# Side-chain requirements of a nanobody against a putative type VI secretion protein

The surface covered by the nanobody (VHH) consisted of β-strands and adjoining loops, rich in threonine, valine and glycine. It belonged to a putative Zn-binding protein involved in type VI secretion, from Yersiniaceae, of which the sequence below may represent one domain.

Target sequence: MTKPIIVLGDKTDHGGVVTTACSGFKSQGSLVACEGDTVVCPQHGTTVIIGHAQGFSVGGKNVAREGDQTSCGARLIARHYSLSSGR

Starting nanobody: QVKLEESGGGLVQAGGSLRLSCAASGSVSSLNVVGWFRQAPGKEREFVADINLSRGLTYYADSVKGRFTIYRDNYKNTVYLQMNSLKPEDTAVYYCNAFSLRARKNYWGQGTQVTVSS

Predicted structure:
């Protein structure tokens, strides 16, 4: 099962939000976030996406997917479920 | 290493404006992102806005988008938060945060009080 990809503005389970999407690629009008992009956390300040996505890269960077972690241990939450391979 | 000093807070009536400043000193060339968080009494700290220093890209929390503007002055190592159309719910202590990827560190200012009266 392929998890949804993460885009600029997606949230975390710490109440954080993805603030950069430096890949430059868009999916359905939203900028795709990758490993190394920033996520601000109310509790921990500025963090980075440190998980790795299985399956593909864009612009030479691994795409972030729902459930990937940040450097403070938060888990990313996707809002664009149409990007998943779910049935 | 890096020290952050906030200024510009105060008391203002609803609909008014304030500009916060965050002056950075020390090893400032290592900073990647500078931004603002705020904490109202009895509430969790929340993100307000940040700016990526290498490209000038900005991001805003939905609650402040269109009213607040973050920008930098590279000559002064200072990031500003222009706050317009202030509302009572903007009342909080505002904290500057700077992040260095190389040092893997967040730096925090002391906080500056913003109070918006109705």
């Amino acid at each position: 099962m392929t998890k949804p990809i993460i885009v600029l503005g997606d949230k975390t389970d710490h109440g954080g939000v993805v603030t950069t999407a430096c890949s430059g690629f868009k999916s359905q009008g939203s900028l795709v976030a990758c490993e190394g992009d920033t996520v601000v956390c109310p509790q921990h300040g500025t963090t980075v996406i440190i998980g790795h996505a299985q399956g593909f890269s864009v612009g030479g960077k691994n795409v972030a997917r729902e459930g990937d972690q940040t450097s403070c241990g938060a888990r990313l939450i996707a809002r664009h479920y149409s990007l998943s391979s779910g049935r | 290493q890096v020290k952050l000093e906030e200024s510009g807070g105060g008391l203002v009536q609803a609909g008014g404006s304030l500009r916060l400043s965050c002056a950075a000193s020390g090893s400032v060339s290592s900073l990647n992102v500078v931004g603002w968080f705020r904490q109202a009494p009895g509430k969790e700290r929340e993100f307000v806005a940040d700016i990526n220093l290498s490209r000038g890209l900005t991001y805003y929390a939905d609650s402040v988008k269109g009213r607040f503007t973050i920008y930098r002055d590279n000559y002064k190592n200072t990031v500003y938060l222009q706050m317009n159309s202030l509302k009572p719910e903007d009342t909080a202590v505002y904290y500057c945060n700077a992040f260095s990827l190389r040092a893997r560190k967040n730096y925090w200012g002391q906080g500056t009080q913003v109070t918006v009266s109705s």

All structures were computed, and every effect on binding was estimated from them rather than measured. Residues were numbered sequentially along each chain, without an antibody numbering scheme.

In the starting model, the binder's framework residues F37, F47 and W108 together covered target T19, V40, P42 and G45, while binder R45 hydrogen-bonded to the backbone of target P42. Y59 in CDR2 lay against target L8, V17 and T19. In CDR3, N97, F99 and N106 converged on target T46. Each design was built from, and compared with, the best design so far, termed the reference.

## 1. D50→A/F99→N

The predicted interface after D50→A/F99→N was much less stable. In the reference, D50 in CDR2 only grazed target T19 and V40, whereas F99 in CDR3 rested on target T46 and V48. The variant could not be placed reliably. Replacing a phenyl ring with a small amide may have uncovered the methyl groups of T46 and V48, although the effect of D50→A could not be separated. The starting design remained the reference.

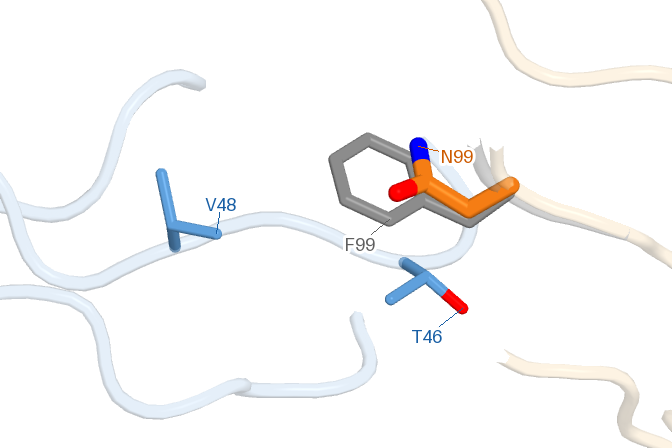
F99→N beside target T46 and V48, with the variant superposed on the earlier pose (old side chain gray, new side chain orange, target residues blue). These views use one predicted model apiece and draw its polar contacts as dashes; the description keeps to bonds found in a majority of the models.

## 2. L53→F/G56→D

Relative to the reference, L53→F/G56→D made the nanobody a better predicted binder. Neither CDR2 position had a persistent contact with the target before or after, so the contacts did not explain the gain. Aspartate allows less backbone freedom than glycine, making an effect on loop shape conceivable. Both changes were carried forward.

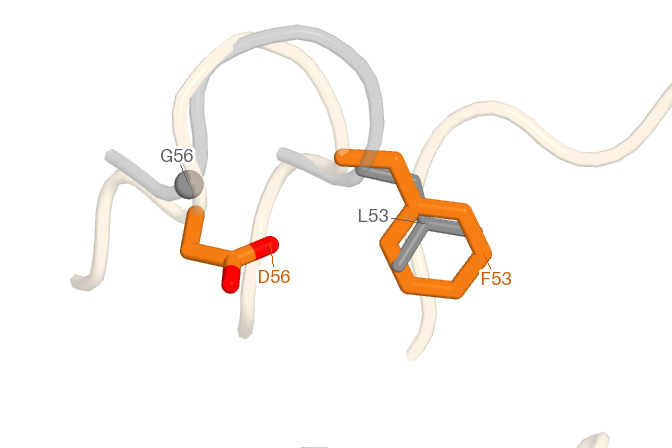
L53→F/G56→D, with no target residue near enough to be drawn.

## 3. R104→L

With R104→L applied, modelled binding was enhanced. The arginine in CDR3 had made no lasting contact, whereas the leucine brushed target V48 and S71. Elsewhere, binder R55 came to rest against target C22. A nonpolar side chain may have suited the neighbourhood of V48 better than a long, charged one, though the benefit could also have been indirect. This design became the reference.

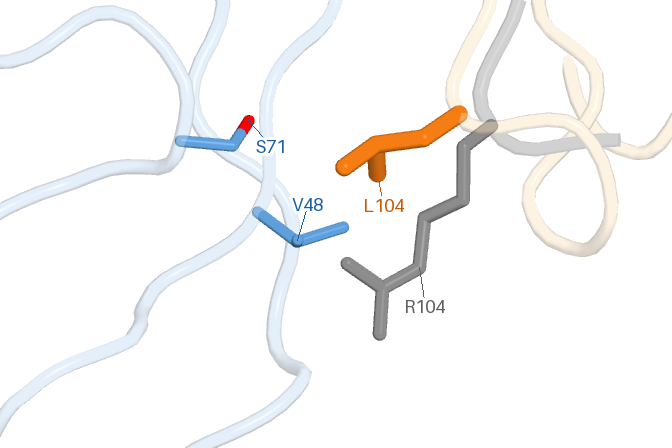
R104→L beside target V48 and S71.

## 4. A103→R

The computed effect of A103→R was approximately affinity-neutral. Neither alanine nor arginine engaged the target from this CDR3 position, suggesting that the added bulk and charge were accommodated away from the interface. The change was not retained.

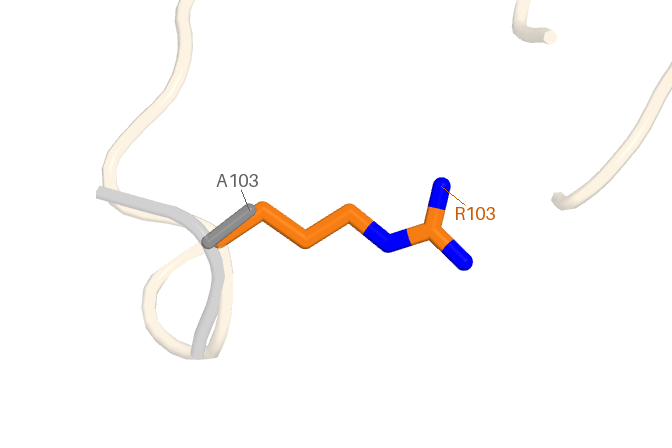
A103→R, with no target residue within drawing distance.

## 5. V33→H/R55→T

What V33→H/R55→T produced was much weaker predicted binding. In CDR1, histidine preserved the valine's contact with target T46 and also reached T38. In CDR2, however, threonine lost the arginine's contact with target C22, and binder L57 separated from target T20. Either the loosening of CDR2 or the bulkier, more polar ring at position 33 could have been responsible. Both changes were discarded.

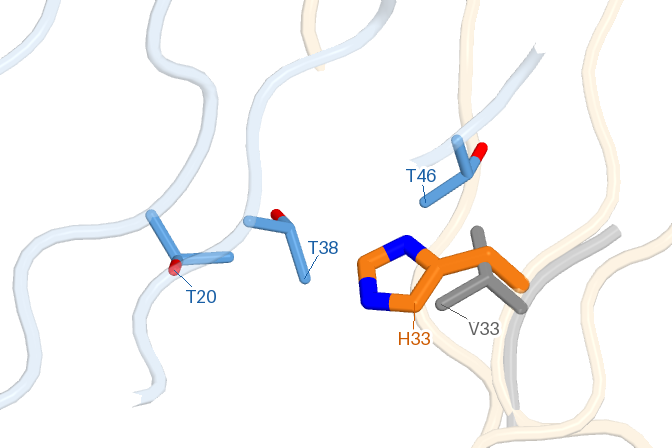
V33→H with target T20, T38 and T46.

## 6. Y59→P/F99→Y

The Y59→P/F99→Y variant was predicted to lose much of its affinity. Binder Y59 had covered target L8, V17 and T19, and binder F99 had covered target T46 and V48, but the variant yielded no dependable binding mode. Proline lacks both the broad ring and the backbone NH of tyrosine, while the change at 99 added a polar hydroxyl. Either might have been damaging, and the reference was unchanged.

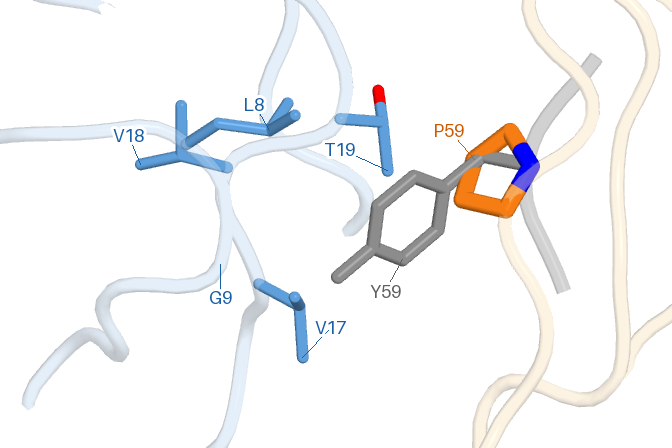
Y59→P beside target L8, G9, V17, V18 and T19.

## 7. D50→P/F99→L

After D50→P/F99→L, the modelled interface was far less stable, despite several added contacts. Proline pressed against target T19, T38 and V40, where aspartate had only skimmed the surface, and leucine reached target T47 as well as T46 and V48. Binder N52 gained a hydrogen bond to target T38, but binder L57 and N106 lost their packing against target T20 and G45, respectively.

Proline may have strained the backbone, or branched leucine may have fitted less well than a flat ring. New contacts were evidently no guarantee of a better design, and neither change was kept.

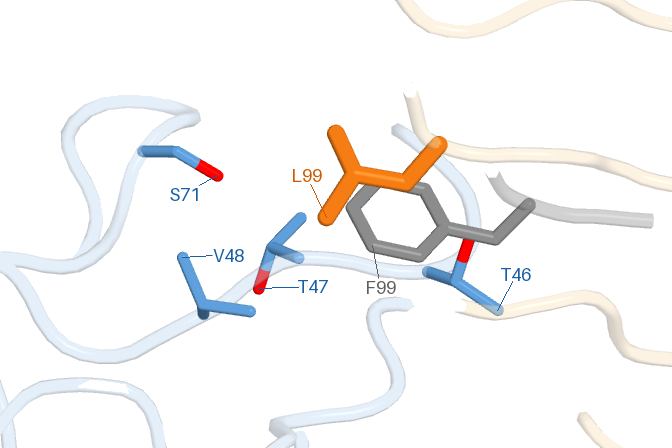
F99→L beside target T46, T47, V48 and S71.

## 8. N97→Q/F99→V

Compared with the reference, N97→Q/F99→V gave a far poorer predicted binder. Binder N97 had hydrogen-bonded to target T46, which binder F99 also covered along with target V48. No convincing complex emerged for the variant. Glutamine carries its amide one methylene further out, and valine has much less reach than phenylalanine, so the pair may have spoiled the fit around T46. The design was set aside.

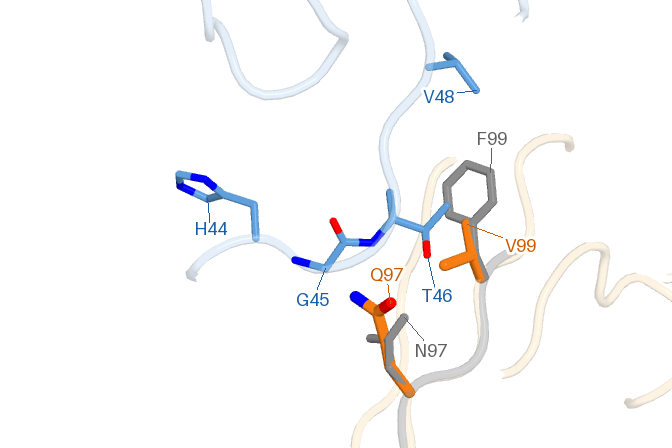
N97→Q/F99→V superposed on the earlier pose, with target H44, G45, T46 and V48.

## 9. L31→I

With L31→I in place, predicted binding was essentially maintained. Neither isomer made a consistent contact from this CDR1 position. The hydrogen bond between binder N97 and target T46 disappeared at no evident cost, suggesting that it contributed little. The reference kept its leucine.

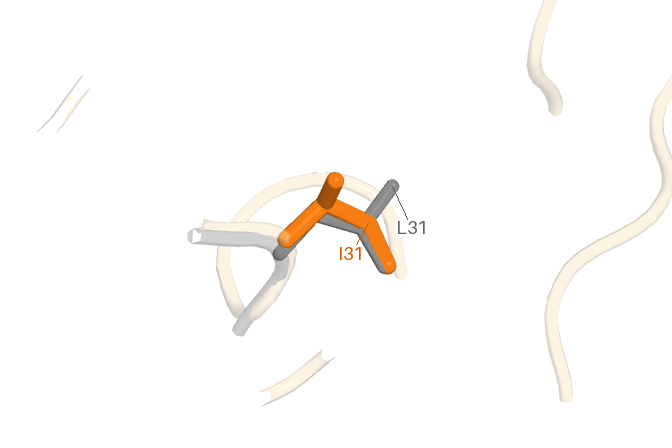
L31→I, with no target residue close enough to appear.

## 10. L31→I/L101→F

L31→I/L101→F was computed to be roughly affinity-neutral. Position 31 again stayed clear of the target. In CDR3, phenylalanine retained the leucine's contact with target V48 and extended to T38, while binder N97 again lost its hydrogen bond. There appeared to be room for a ring at 101 but little net benefit from it, and neither change was adopted.

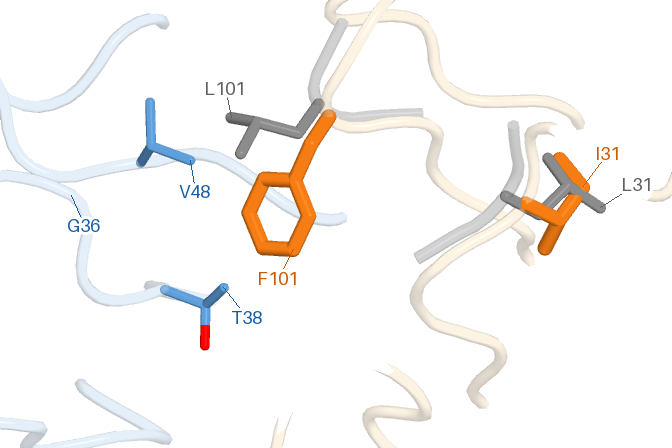
L31→I/L101→F with target G36, T38 and V48.

## 11. L57→T/S100→V

L57→T/S100→V produced tighter predicted binding. In CDR2, leucine had packed against target T20, which threonine touched only lightly. Position 100 in CDR3 had no stable contact as either serine or valine. Hydrogen bonds were also lost from binder R45 to the backbone of target Q43 and from binder N97 to target T46.

The contacts therefore did not account for the improvement. Both new residues are β-branched and favor extended backbones, which might have steadied the loops, but neither was tested alone. Both entered the reference.

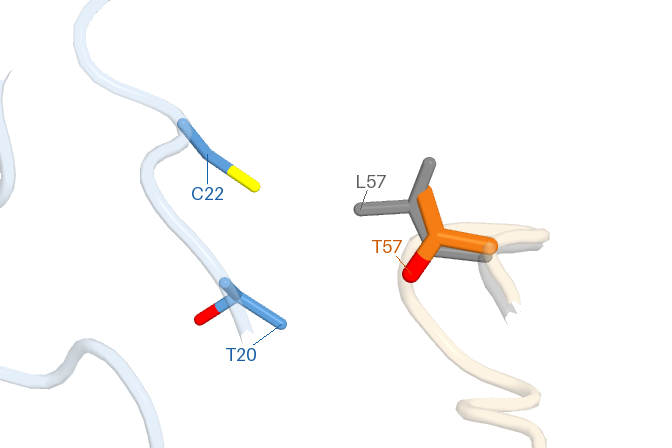
L57→T beside target T20 and C22.

## 12. Y59→L/N106→D

The Y59→L/N106→D variant showed a large loss of predicted affinity. In the reference, binder N106 lay on target G45 and T46 and hydrogen-bonded to the backbone of H44 and T46, while binder Y59 spanned target L8, V17 and T19. The variant's placement was too uncertain for contacts to be assigned. An aspartate side chain cannot donate hydrogen bonds as asparagine does, and leucine offers less flat surface than tyrosine, so both were plausible causes. Neither was retained.

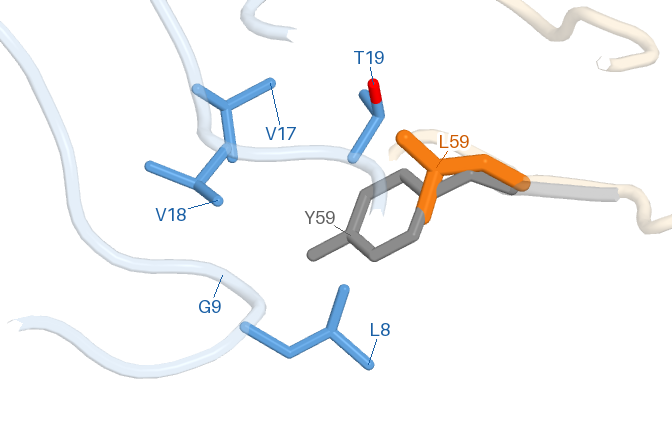
Y59→L superposed on the earlier pose, with target L8, G9, V17, V18 and T19.

## 13. F99→Y

The computed interface after F99→Y was much less stable. Tyrosine occupied the same site on target T46 and V48. Binder Y59 even gained a contact with target G9, and binder N97 recovered its hydrogen bond to target T46, so the contacts gave no clear reason for the loss.

Because this change was isolated, the added hydroxyl was itself sufficient to impair the prediction. It may have been crowded, or shielded from water without a suitable partner. Phenylalanine stayed in the reference.

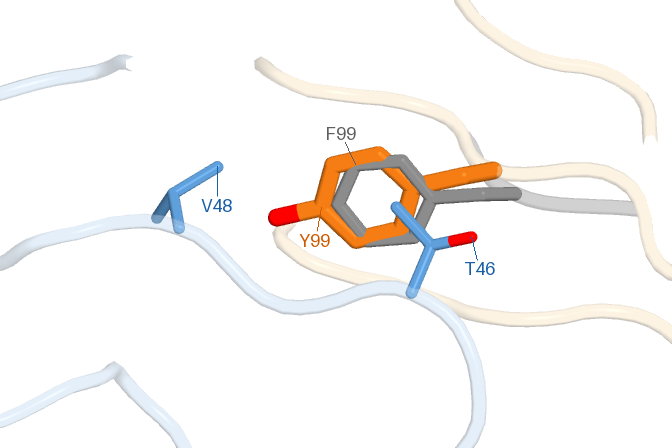
F99→Y beside target T46 and V48.

## 14. N97→Q/L101→V

Relative to the reference, N97→Q/L101→V made the nanobody a much poorer binder in the prediction. Both CDR3 residues had been marginal contacts, N97 near target G45 and T46 and L101 near target V48, yet the variant found no reliable orientation. N97→Q had also accompanied the loss in design 8, which suggested limited room for a longer side chain, although it was never examined alone. The pair was rejected.

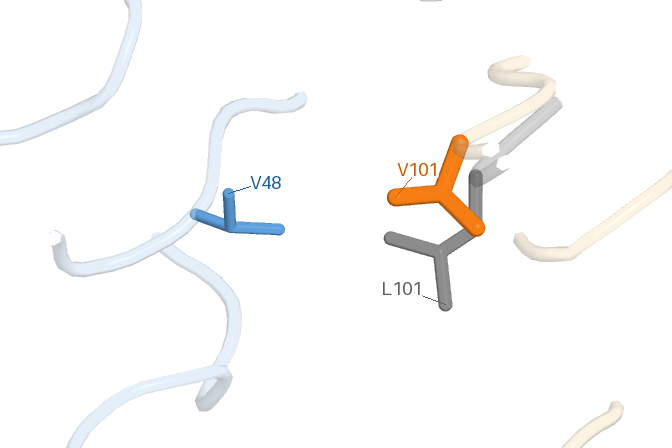
L101→V superposed on the earlier pose, beside target V48.

## 15. Y59→A/L101→A

With Y59→A/L101→A applied, expected binding was sharply reduced. Alanine at 59 still met target T19 but no longer reached L8 or V17, and alanine at 101 lost the light contact with target V48. Binder R55 also left target C22, although binder L104 settled against target S71. Loss of buried nonpolar surface was a likely explanation, with the share of each truncation unresolved. The reference stood.

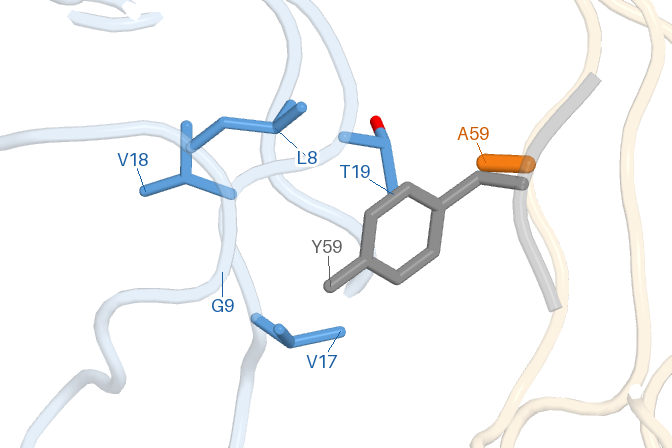
Y59→A with target L8, G9, V17, V18 and T19.

## 16. V33→I/N106→E

The prediction for V33→I/N106→E was strongly affinity-reducing. Isoleucine kept the valine's contact with target T46, but glutamate retained none of the asparagine's interactions with target H44, G45 and T46, and the nanobody adopted a different pose. A longer, negatively charged side chain would be a poor partner for backbone carbonyls. This reading agreed with design 12, although both designs contained a second change. Neither change was carried forward.

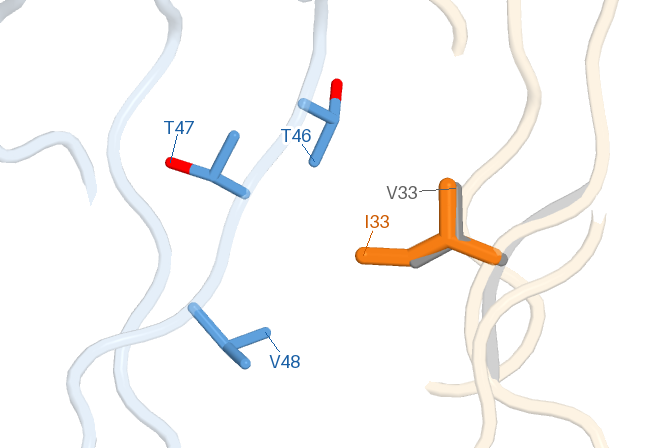
V33→I with target T46, T47 and V48, the earlier binder superposed on the new pose.

## 17. Y59→K

What Y59→K produced was far weaker modelled binding. Like alanine, lysine contacted target T19 but lost L8 and V17. The salt bridge from binder R55 to target D37 and the packing of binder N106 on target T46 also disappeared. New packing by binder L101, L104 and W108 did not compensate. A flexible, charged chain apparently could not replace the broad ring, an inference consistent with the designs carrying proline, leucine or alanine here. Tyrosine was retained.

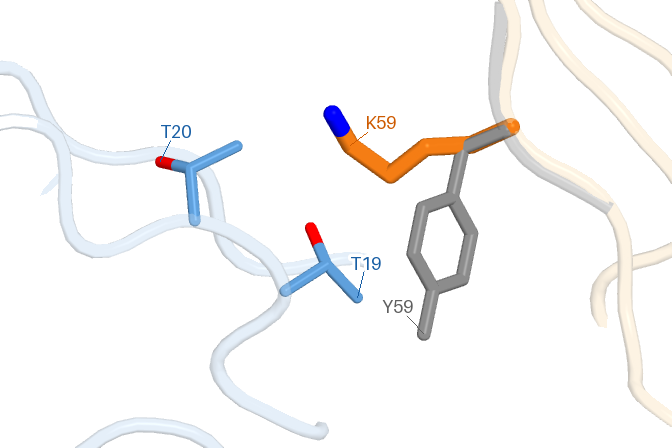
Y59→K with target T19 and T20, the earlier binder superposed on the new pose.

## The resulting design and the target's preferences

Design 11 was the best overall, combining L53→F/G56→D/L57→T/S100→V/R104→L. Its interface was modelled with confidence, and it was predicted to bind far better than the starting nanobody.

Final nanobody: QVKLEESGGGLVQAGGSLRLSCAASGSVSSLNVVGWFRQAPGKEREFVADINFSRDTTYYADSVKGRFTIYRDNYKNTVYLQMNSLKPEDTAVYYCNAFVLRALKNYWGQGTQVTVSS

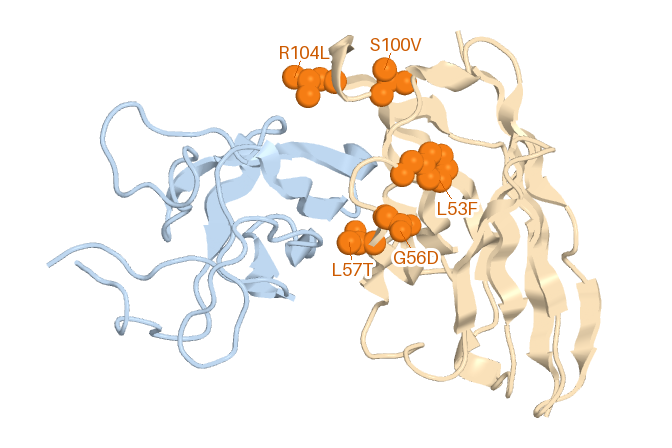
The final complex, with the target pale blue, the binder pale orange and the side chains differing from the start shown as orange spheres.

The predictions favored an aromatic ring on each of two largely nonpolar patches: binder Y59 over target L8, V17 and T19, and binder F99 over target T46 and V48. Every design altering either residue fared far worse, and single changes demonstrated the sensitivity of both. On the weaker evidence of paired changes, the predictions also favored asparagine at binder 106, bonded to the backbone of target H44 and T46, and asparagine over glutamine at binder 97.

Around this core, framework F37, R45, F47 and W108 engaged target V40, P42 and G45, although these binder residues were never varied. Binder V33 lay on target T46, and binder R55 packed on target C22 and paired with D37, despite the nearby positive charge of target K61.

The gains came from changes at peripheral or non-contacting positions in CDR2 and CDR3. The predictions thus favored refining those margins, for example with a nonpolar residue at 104, while avoiding small or charged side chains at 59, a hydroxyl or loss of the ring at 99, and an acidic residue at 106.